# Designing a minibinder for a DUF1788 protein

The target is a DUF1788 domain-containing protein from Bacilli.

Target sequence: MRDIAIRMDELKDKINDSKFLANKGLGNEVGFYIFDYDPKDELIVRNYVPNLKKFLERENSNFKVQIFDLYEIILLFFEQRGYLDKNFTMEGKKGSNDLFDKMRKALKIATNNDWIVRYIEEHLEKEAIVFIVGVGKAYPIIRSHVILNNLQTVVEDIPLVLFYPGTYENGKLQLFNKFTDDNYYRAFKITEN

Starting binder sequence: MKTAKEIFKISDKFYTKLYKKLSKELDAAKNDEDDDEIIGDFLDELAELFFYFLAKALFNKSK

Here is the predicted structure of the unmutated complex.
């Protein structure tokens, strides 16, 4: 994988391109994009994303960049639900895996009623570009990214960039370069590795 | 009692430390088998941090 600083510069240039902004944010076509990166570069990418948002918004007065962190959304869900879910009292390796299964069920992960998808849909702004981050931190409950297909049905008119720690090749995702997702995705790889 | 946003902010330094360890270990790794072990250990620690901070959010509200 090429140097992360070079790839992030290319990401900036591609998003800031007038053809991208005119055709994907305001035009007839809406794109779902993936910026994959080596998991070891997580902190570099994490620190870059807010700066990219500020740059794009300063250079383009007619749209905003919305950042959704999957980990933060999961925390918000369980804050809203509070302590009433007694199933979350177990600990340990066995208890932790059971807890994660219950959390996936409560969030309705990868179903038609996926709470994360509904949250993003509810908070979408017009004239925006969406960045999805926090994929790595959400690993314990989001390991298959079928929610990306559900996001495509609700984020059709707004460009979306998924920041993905792993590899996106031939329409397939591999989280942390270890967990192959058997689903095919119609997202574009936004920069070359 | 800490809100989800406060927990998210507090958790950041713990995840930062974990990712720094991952980067250092992968840079020092000599072969693919070492990489797999390093990633496996990292994923276990990642799940432990996730559980720890989520439990804090849930149990703080139960008080």
């Amino acid at each position: 994988m090429r140097d992360i600083a070079i790839r992030m510069d290319e990401l900036k240039d591609k998003i800031n391109d007038s053809k991208f902004l005119a055709n994907k944010g305001l035009g007839n076509e809406v794109g779902f994009y993936i910026f994959d990166y080596d998991p070891k570069d997580e902190l570099i990418v994490r620190n870059y994303v807010p700066n990219l948002k500020k740059f794009l918004e300063r250079e383009n007065s007619n749209f905003k960049v919305q950042i959704f962190d999957l980990y933060e959304i999961i925390l918000l869900f369980f804050e809203q639900r509070g302590y009433l879910d007694k199933n979350f009292t177990m600990e340990g390796k066995k208890g932790s895996n059971d807890l994660f299964d219950k959390m996936r069920k409560a969030l309705k992960i990868a179903t038609n009623n996926d709470w994360i998808v509904r949250y993003i849909e509810e908070h979408l702004e017009k004239e925006a570009i969406v960045f999805i981050v926090g994929v790595g931190k959400a690993y314990p409950i989001i390991r298959s990214h079928v929610i990306l297909n559900n996001l495509q049905t609700v984020v059709e008119d707004i460009p979306l960039v998924l920041f993905y720690p792993g590899t996106y090749e031939n329409g397939k995702l591999q989280l942390f370069n270890k967990f192959t997702d058997d689903n095919y995705y119609r997202a574009f790889k936004i920069t070359e590795n | 009692m800490k809100t989800a946003k406060e927990i998210f902010k507090i958790s950041d330094k713990f995840y930062t430390k974990l990712y720094k360890k991952l980067s250092k270990e992968l840079d020092a790794a000599k072969n693919d088998e070492d990489d797999d072990e390093i990633i496996g250990d990292f994923l276990d620690e990642l799940a432990e941090l996730f559980f720890y901070f989520l439990a804090k959010a849930l149990f703080n509200k139960s008080k």

Every structure and binding outcome here is computed; none is measured.

## Variant 1: I7V and F50M

What happens when I7 in the binder's first helix becomes valine and F50 in its second becomes methionine?

Prediction: The swaps are tolerated, with no gain, so the starting design stays. V7 still touches target L75. F50 fills a hydrophobic pocket formed by target Y71, I74, F100, M103, P140 and I141. M50 loses I74 and M103 but adds A138, suggesting that another large, nonpolar side chain can serve here.

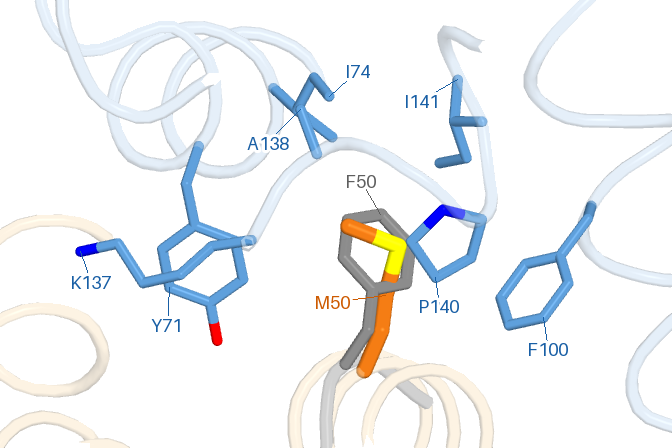
F50M among target Y71, I74, F100 and P140, with the old side chain gray, the new one orange and target residues blue, as in all close-ups. Each close-up shows one of several predicted models, with close polar atoms joined by dashes; the text follows the consensus of the predictions, so the two can differ.

## Variant 2: A47L and L54D

How does the second helix fare with leucine at 47 and aspartate at 54?

Prediction: This variant comes out behind the starting design. L47 reaches target F100, Y139 and P140, whereas alanine makes little contact. However, L54 rests against target F78 and M103, and D54 only grazes this patch. Placing a charge among nonpolar side chains probably costs more than any added packing repays.

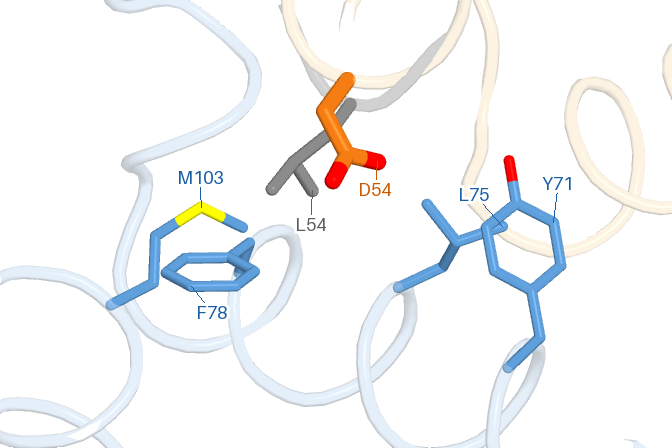
L54D beside target Y71, L75, F78 and M103.

## Variant 3: L46A and K61E

What follows from shortening binder L46 and reversing the charge at 61?

Prediction: A weaker binder is expected. L46 lies against target Y139 and F176, while alanine hardly reaches Y139. Near the binder's end, K61 donates a hydrogen bond to the backbone of target E79, and E61 finds no lasting partner. Either loss could contribute.

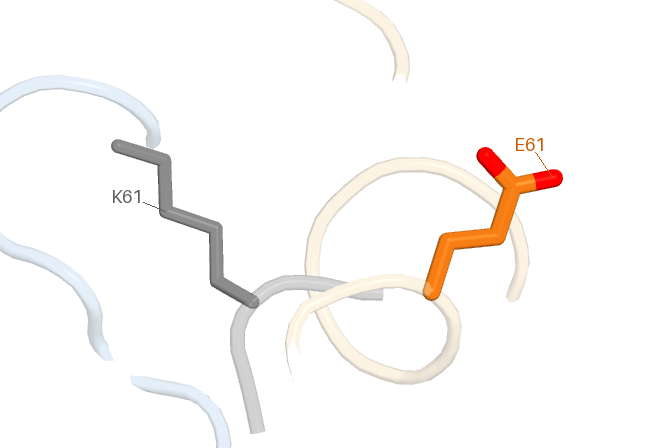
K61E, with the old binder laid onto the new pose and no target residue close enough to draw.

## Variant 4: Y15D and L43Q

What if binder Y15 and L43 give way to aspartate and glutamine?

Prediction: The pair is highly damaging, and the binder can no longer be placed reliably. In the starting design, Y15 lies against target Y71 and K137, and binder L43 nestles among target Y139, F176, K178 and F179. Both swaps remove hydrophobic surface, a plausible cause, but their separate effects are unknown.

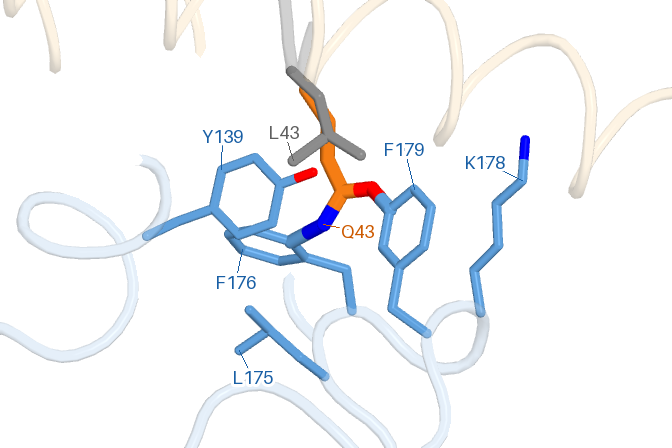
Binder swap L43Q near target Y139, F176, K178 and F179.

## Variant 5: F8L and F59T

What do leucine and threonine do in place of binder F8 and F59?

Prediction: The variant comes out level with the starting design, which is kept. L8 holds on to target Y71 and E72 but loses the ring's contacts with D69 and L75. T59 only brushes target T89, where F59 rests. Neither ring appears essential.

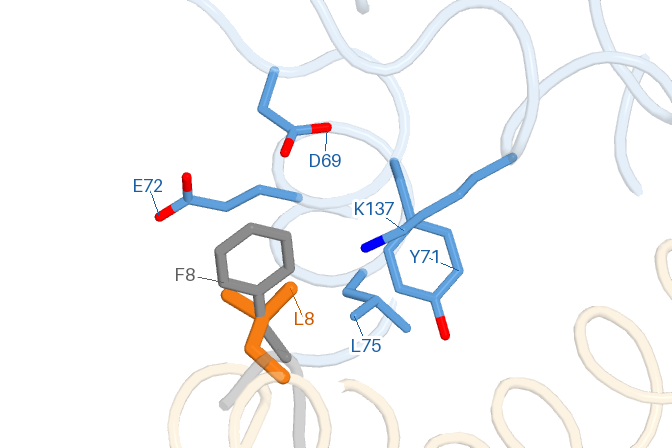
F8L beside target D69, Y71, E72 and L75.

## Variant 6: T16L and F50A

How does the binder respond to leucine at 16 and alanine at 50?

Prediction: It is expected to be a much weaker binder. L16 still touches target L43 and R46 but cannot make threonine's hydrogen bond to R46. A50 retains only target P140 from the pocket that F50 fills, and binder L54 slips off target F78. Since methionine is tolerated at 50, lost bulk is a likely cause, though T16L may share the blame.

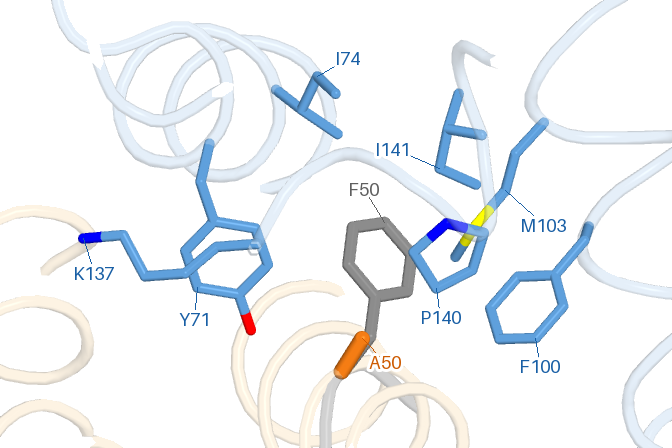
F50A in the pocket of target Y71, I74, F100, M103, P140 and I141.

## Variant 7: Y19R and F51Y

What comes of arginine at binder position 19 and tyrosine at 51?

Prediction: The variant falls far behind. R19 keeps tyrosine's contacts with target E42 and L43, adding a salt bridge to E42 and a hydrogen bond to the P39 backbone. Y51 extends from target L99 to S96 and F100.

These gains do not explain the result. Elsewhere, binder Y15, L22 and S23 lose their packing with target Y71, P39 and K40 respectively, so the first helix may sit less well.

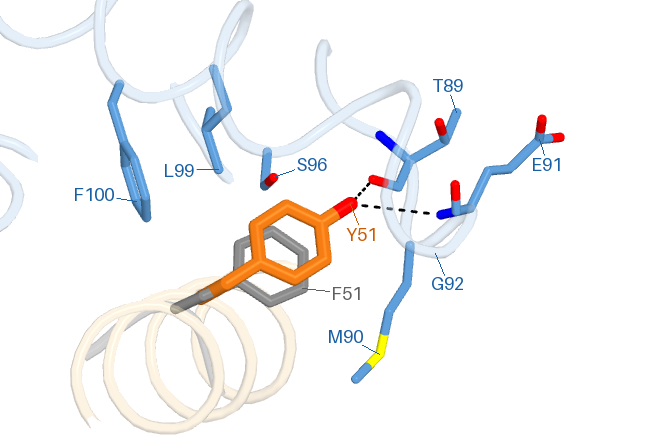
F51Y near target S96, L99 and F100.

## Variant 8: D27N and L54V

What happens when binder D27 loses its charge and L54 shrinks to valine?

Prediction: This variant comes out ahead and becomes the best design so far, so both swaps carry forward. N27 replaces a salt bridge to target K40 with a hydrogen bond. V54 keeps target F78 and M103 and adds L75, while binder F59 gains target L84. A branched, nonpolar side chain may fit this patch well, but neither swap is tested alone.

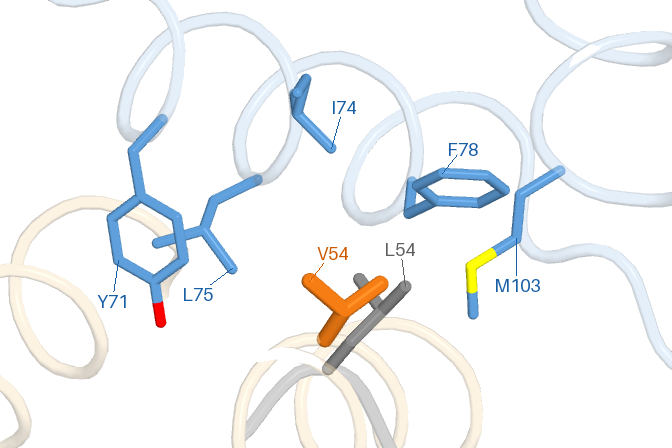
L54V among target L75, F78 and M103.

## Variant 9: L43I and V54I

What does isoleucine do at binder positions 43 and 54?

Prediction: Both swaps are tolerated without improvement, and variant 8 stays. Like leucine, I43 contacts target Y139, F176 and F179 and keeps a backbone hydrogen bond to Y139. I54 meets the same target L75, F78 and M103 as valine. Both sites seem to accept modest changes in aliphatic shape.

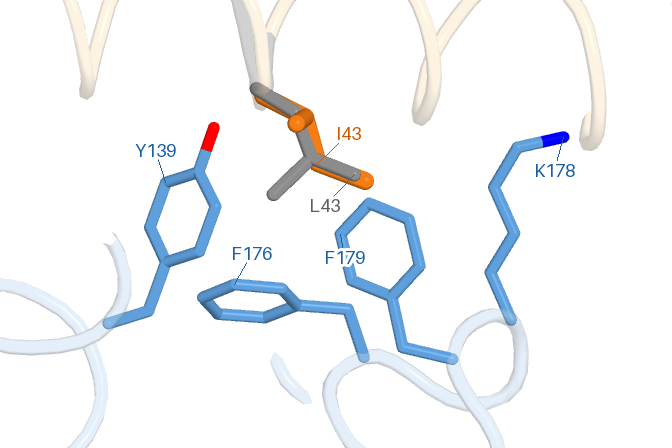
Binder swap L43I beside target Y139, F176 and F179.

## Variant 10: S11M and Y19K

How does the first helix take methionine at 11 and lysine at 19?

Prediction: A far weaker binder is expected, with no dependable placement on the target. Before the swaps, S11 only skims target Y71, and Y19 rests on target E42 and L43. Methionine might crowd the interface. Still, both variants with a positive charge at 19 fare badly, hinting that the ring matters more than pairing with E42.

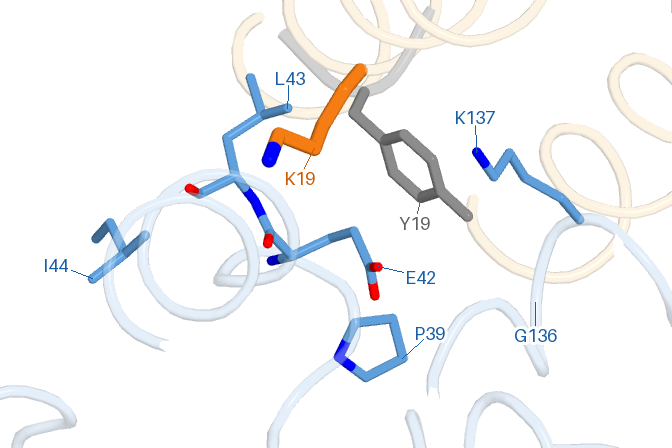
Y19K near target P39, E42 and L43, with the variant laid onto the earlier design's pose.

## Variant 11: F51L and F59W

What results from a smaller side chain at binder position 51 and a larger ring at 59?

Prediction: The variant is on a par with the best design so far, and neither swap is kept. L51 preserves phenylalanine's contacts with target L99 and F100 and adds M103. W59 loses target L84 and settles nowhere else. Leucine appears sufficient at 51, while 59 again seems to contribute little.

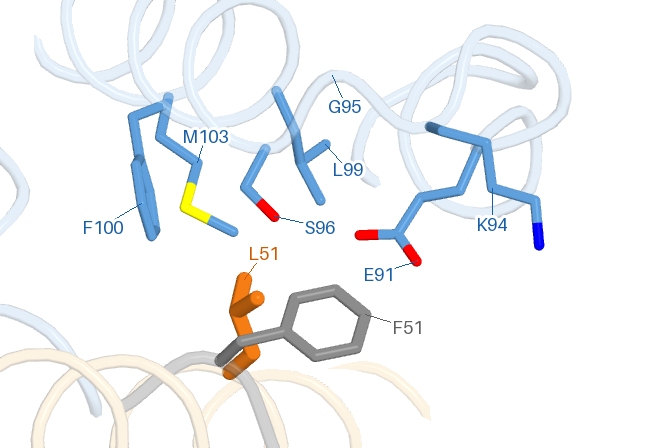
F51L beside target L99, F100 and M103.

## Variant 12: D12A and F42I

What if binder D12 becomes alanine and F42 becomes isoleucine?

Prediction: Together, these swaps are severely damaging. D12 forms a salt bridge with target R46, which alanine cannot replace. F42 leans on target F176, whereas I42 has no consistent contact. Binder I7 also loses target L75. Each helix gives up an apparent anchor, so the cost cannot be assigned to just one.

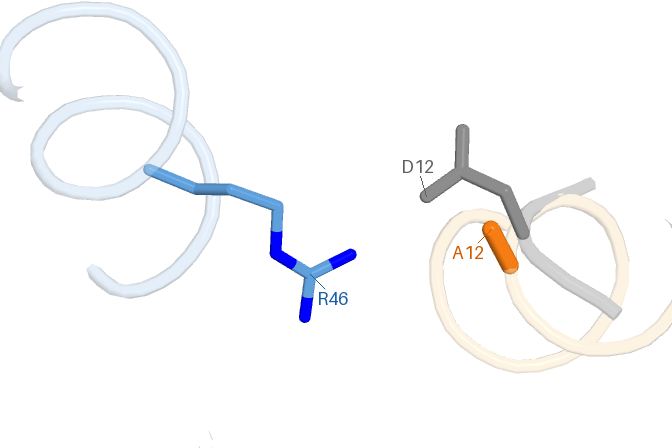
D12A next to target R46.

## Variant 13: L43F and L46A

How does phenylalanine at binder position 43 combine with alanine at 46?

Prediction: The combination comes out behind. F43 still meets target Y139, F176 and F179, but the backbone hydrogen bond to Y139 disappears. A46 loses leucine's hold on target Y139 and F176. Both variants containing L46A do worse, suggesting that this position needs a longer side chain, though the ring at 43 may also hurt.

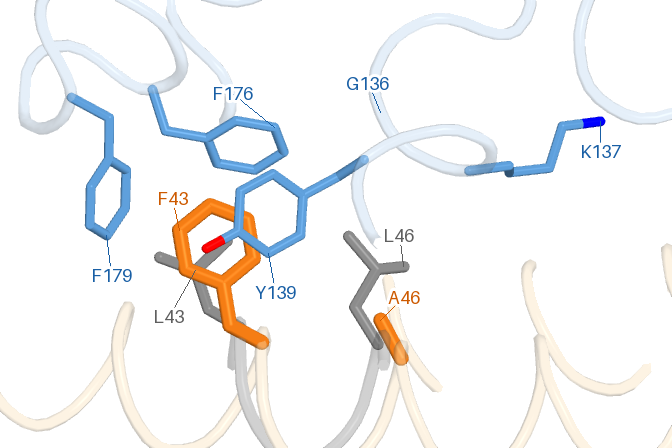
Binder swaps L43F and L46A near target Y139, F176 and F179.

## Variant 14: L46M and F51L

What happens with methionine at binder position 46 and leucine at 51?

Prediction: Binding is expected to be about the same, so variant 8 remains the best design so far. M46 keeps target Y139 and trades F176 for K137. L51 again touches target L99, F100 and M103. Unlike alanine, methionine seems long enough to cover Y139.

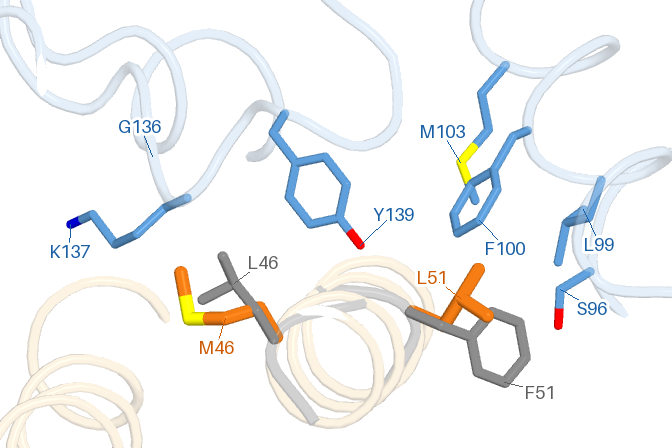
F51L near target L99, F100 and M103, and L46M near target K137 and Y139.

## Variant 15: F51L and L58M

What does the binder's F51L do alongside methionine at 58?

Prediction: A stronger binder is expected, and both swaps carry forward as the best design so far. L51 keeps target L99 and F100. Where L58 touches only target F78, the longer, flexible M58 also reaches G82, Y83, L84 and F88. Binder A55 and A57 gain target M90 and L75 respectively.

F51L brings no gain in its other pairings, which makes L58M the likelier source, although no variant isolates it.

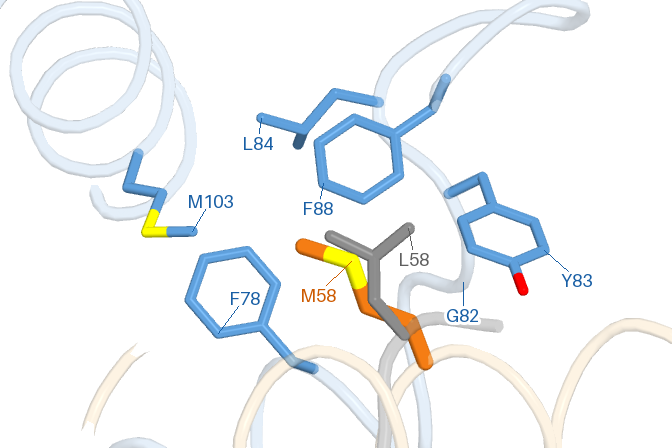
L58M against target F78, G82, Y83, L84 and F88.

## Variant 16: Y19F and L22F

How does the first helix fare with phenylalanine at 19 and 22?

Prediction: The swaps are tolerated but offer no advantage, and are not kept. F19 preserves contact with target E42 and L43, and F22 rests on target P39 as leucine does. Binder M58 loses target Y83. Position 19 appears to need tyrosine's ring more than its hydroxyl.

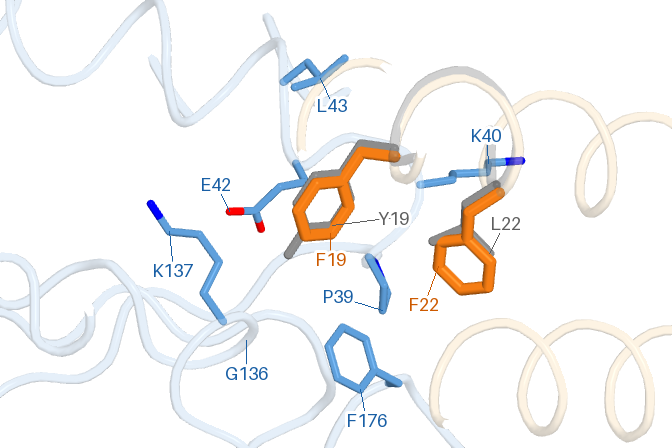
Y19F and L22F beside target P39, E42 and L43.

## The resulting design

Variant 15 is the best overall. It carries D27N, F51L, L54V and L58M and comes out ahead of the starting design in the prediction, with a confidently modelled interface.

Final binder sequence: MKTAKEIFKISDKFYTKLYKKLSKELNAAKNDEDDDEIIGDFLDELAELFLYFVAKAMFNKSK

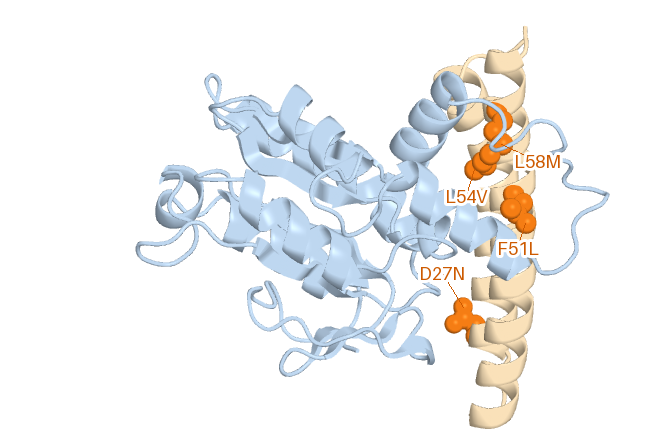
The final complex, with the target pale blue, the binder pale orange and side chains that differ from the start as orange spheres.

## What this target wants from a binder

Because all swaps come in pairs, preferences at single positions are inferences.

On the binder's second helix, the predictions favor a nonpolar face. Position 50 suits phenylalanine or methionine in the pocket around target Y71, F100 and P140, with leucine or phenylalanine beside it at 51. Valine or isoleucine at 54 and methionine at 58 cover the patch around target F78. Against target Y139 and F176, the favored residues are phenylalanine at 42, leucine or isoleucine at 43, and leucine or methionine at 46.

On the first helix, they favor keeping D12 and T16 as polar partners for target R46, Y15 against target Y71, and an aromatic ring at 19 against target E42 and L43. Neutral asparagine serves at 27, and binder positions 7, 8, 22 and 59 allow some variety.

The predictions argue against alanine at binder positions 12, 46 or 50, aspartate at 15 or 54, glutamine at 43, and a positive charge at 19. Extra contacts alone do not ensure stronger predicted binding, especially when existing packing is lost.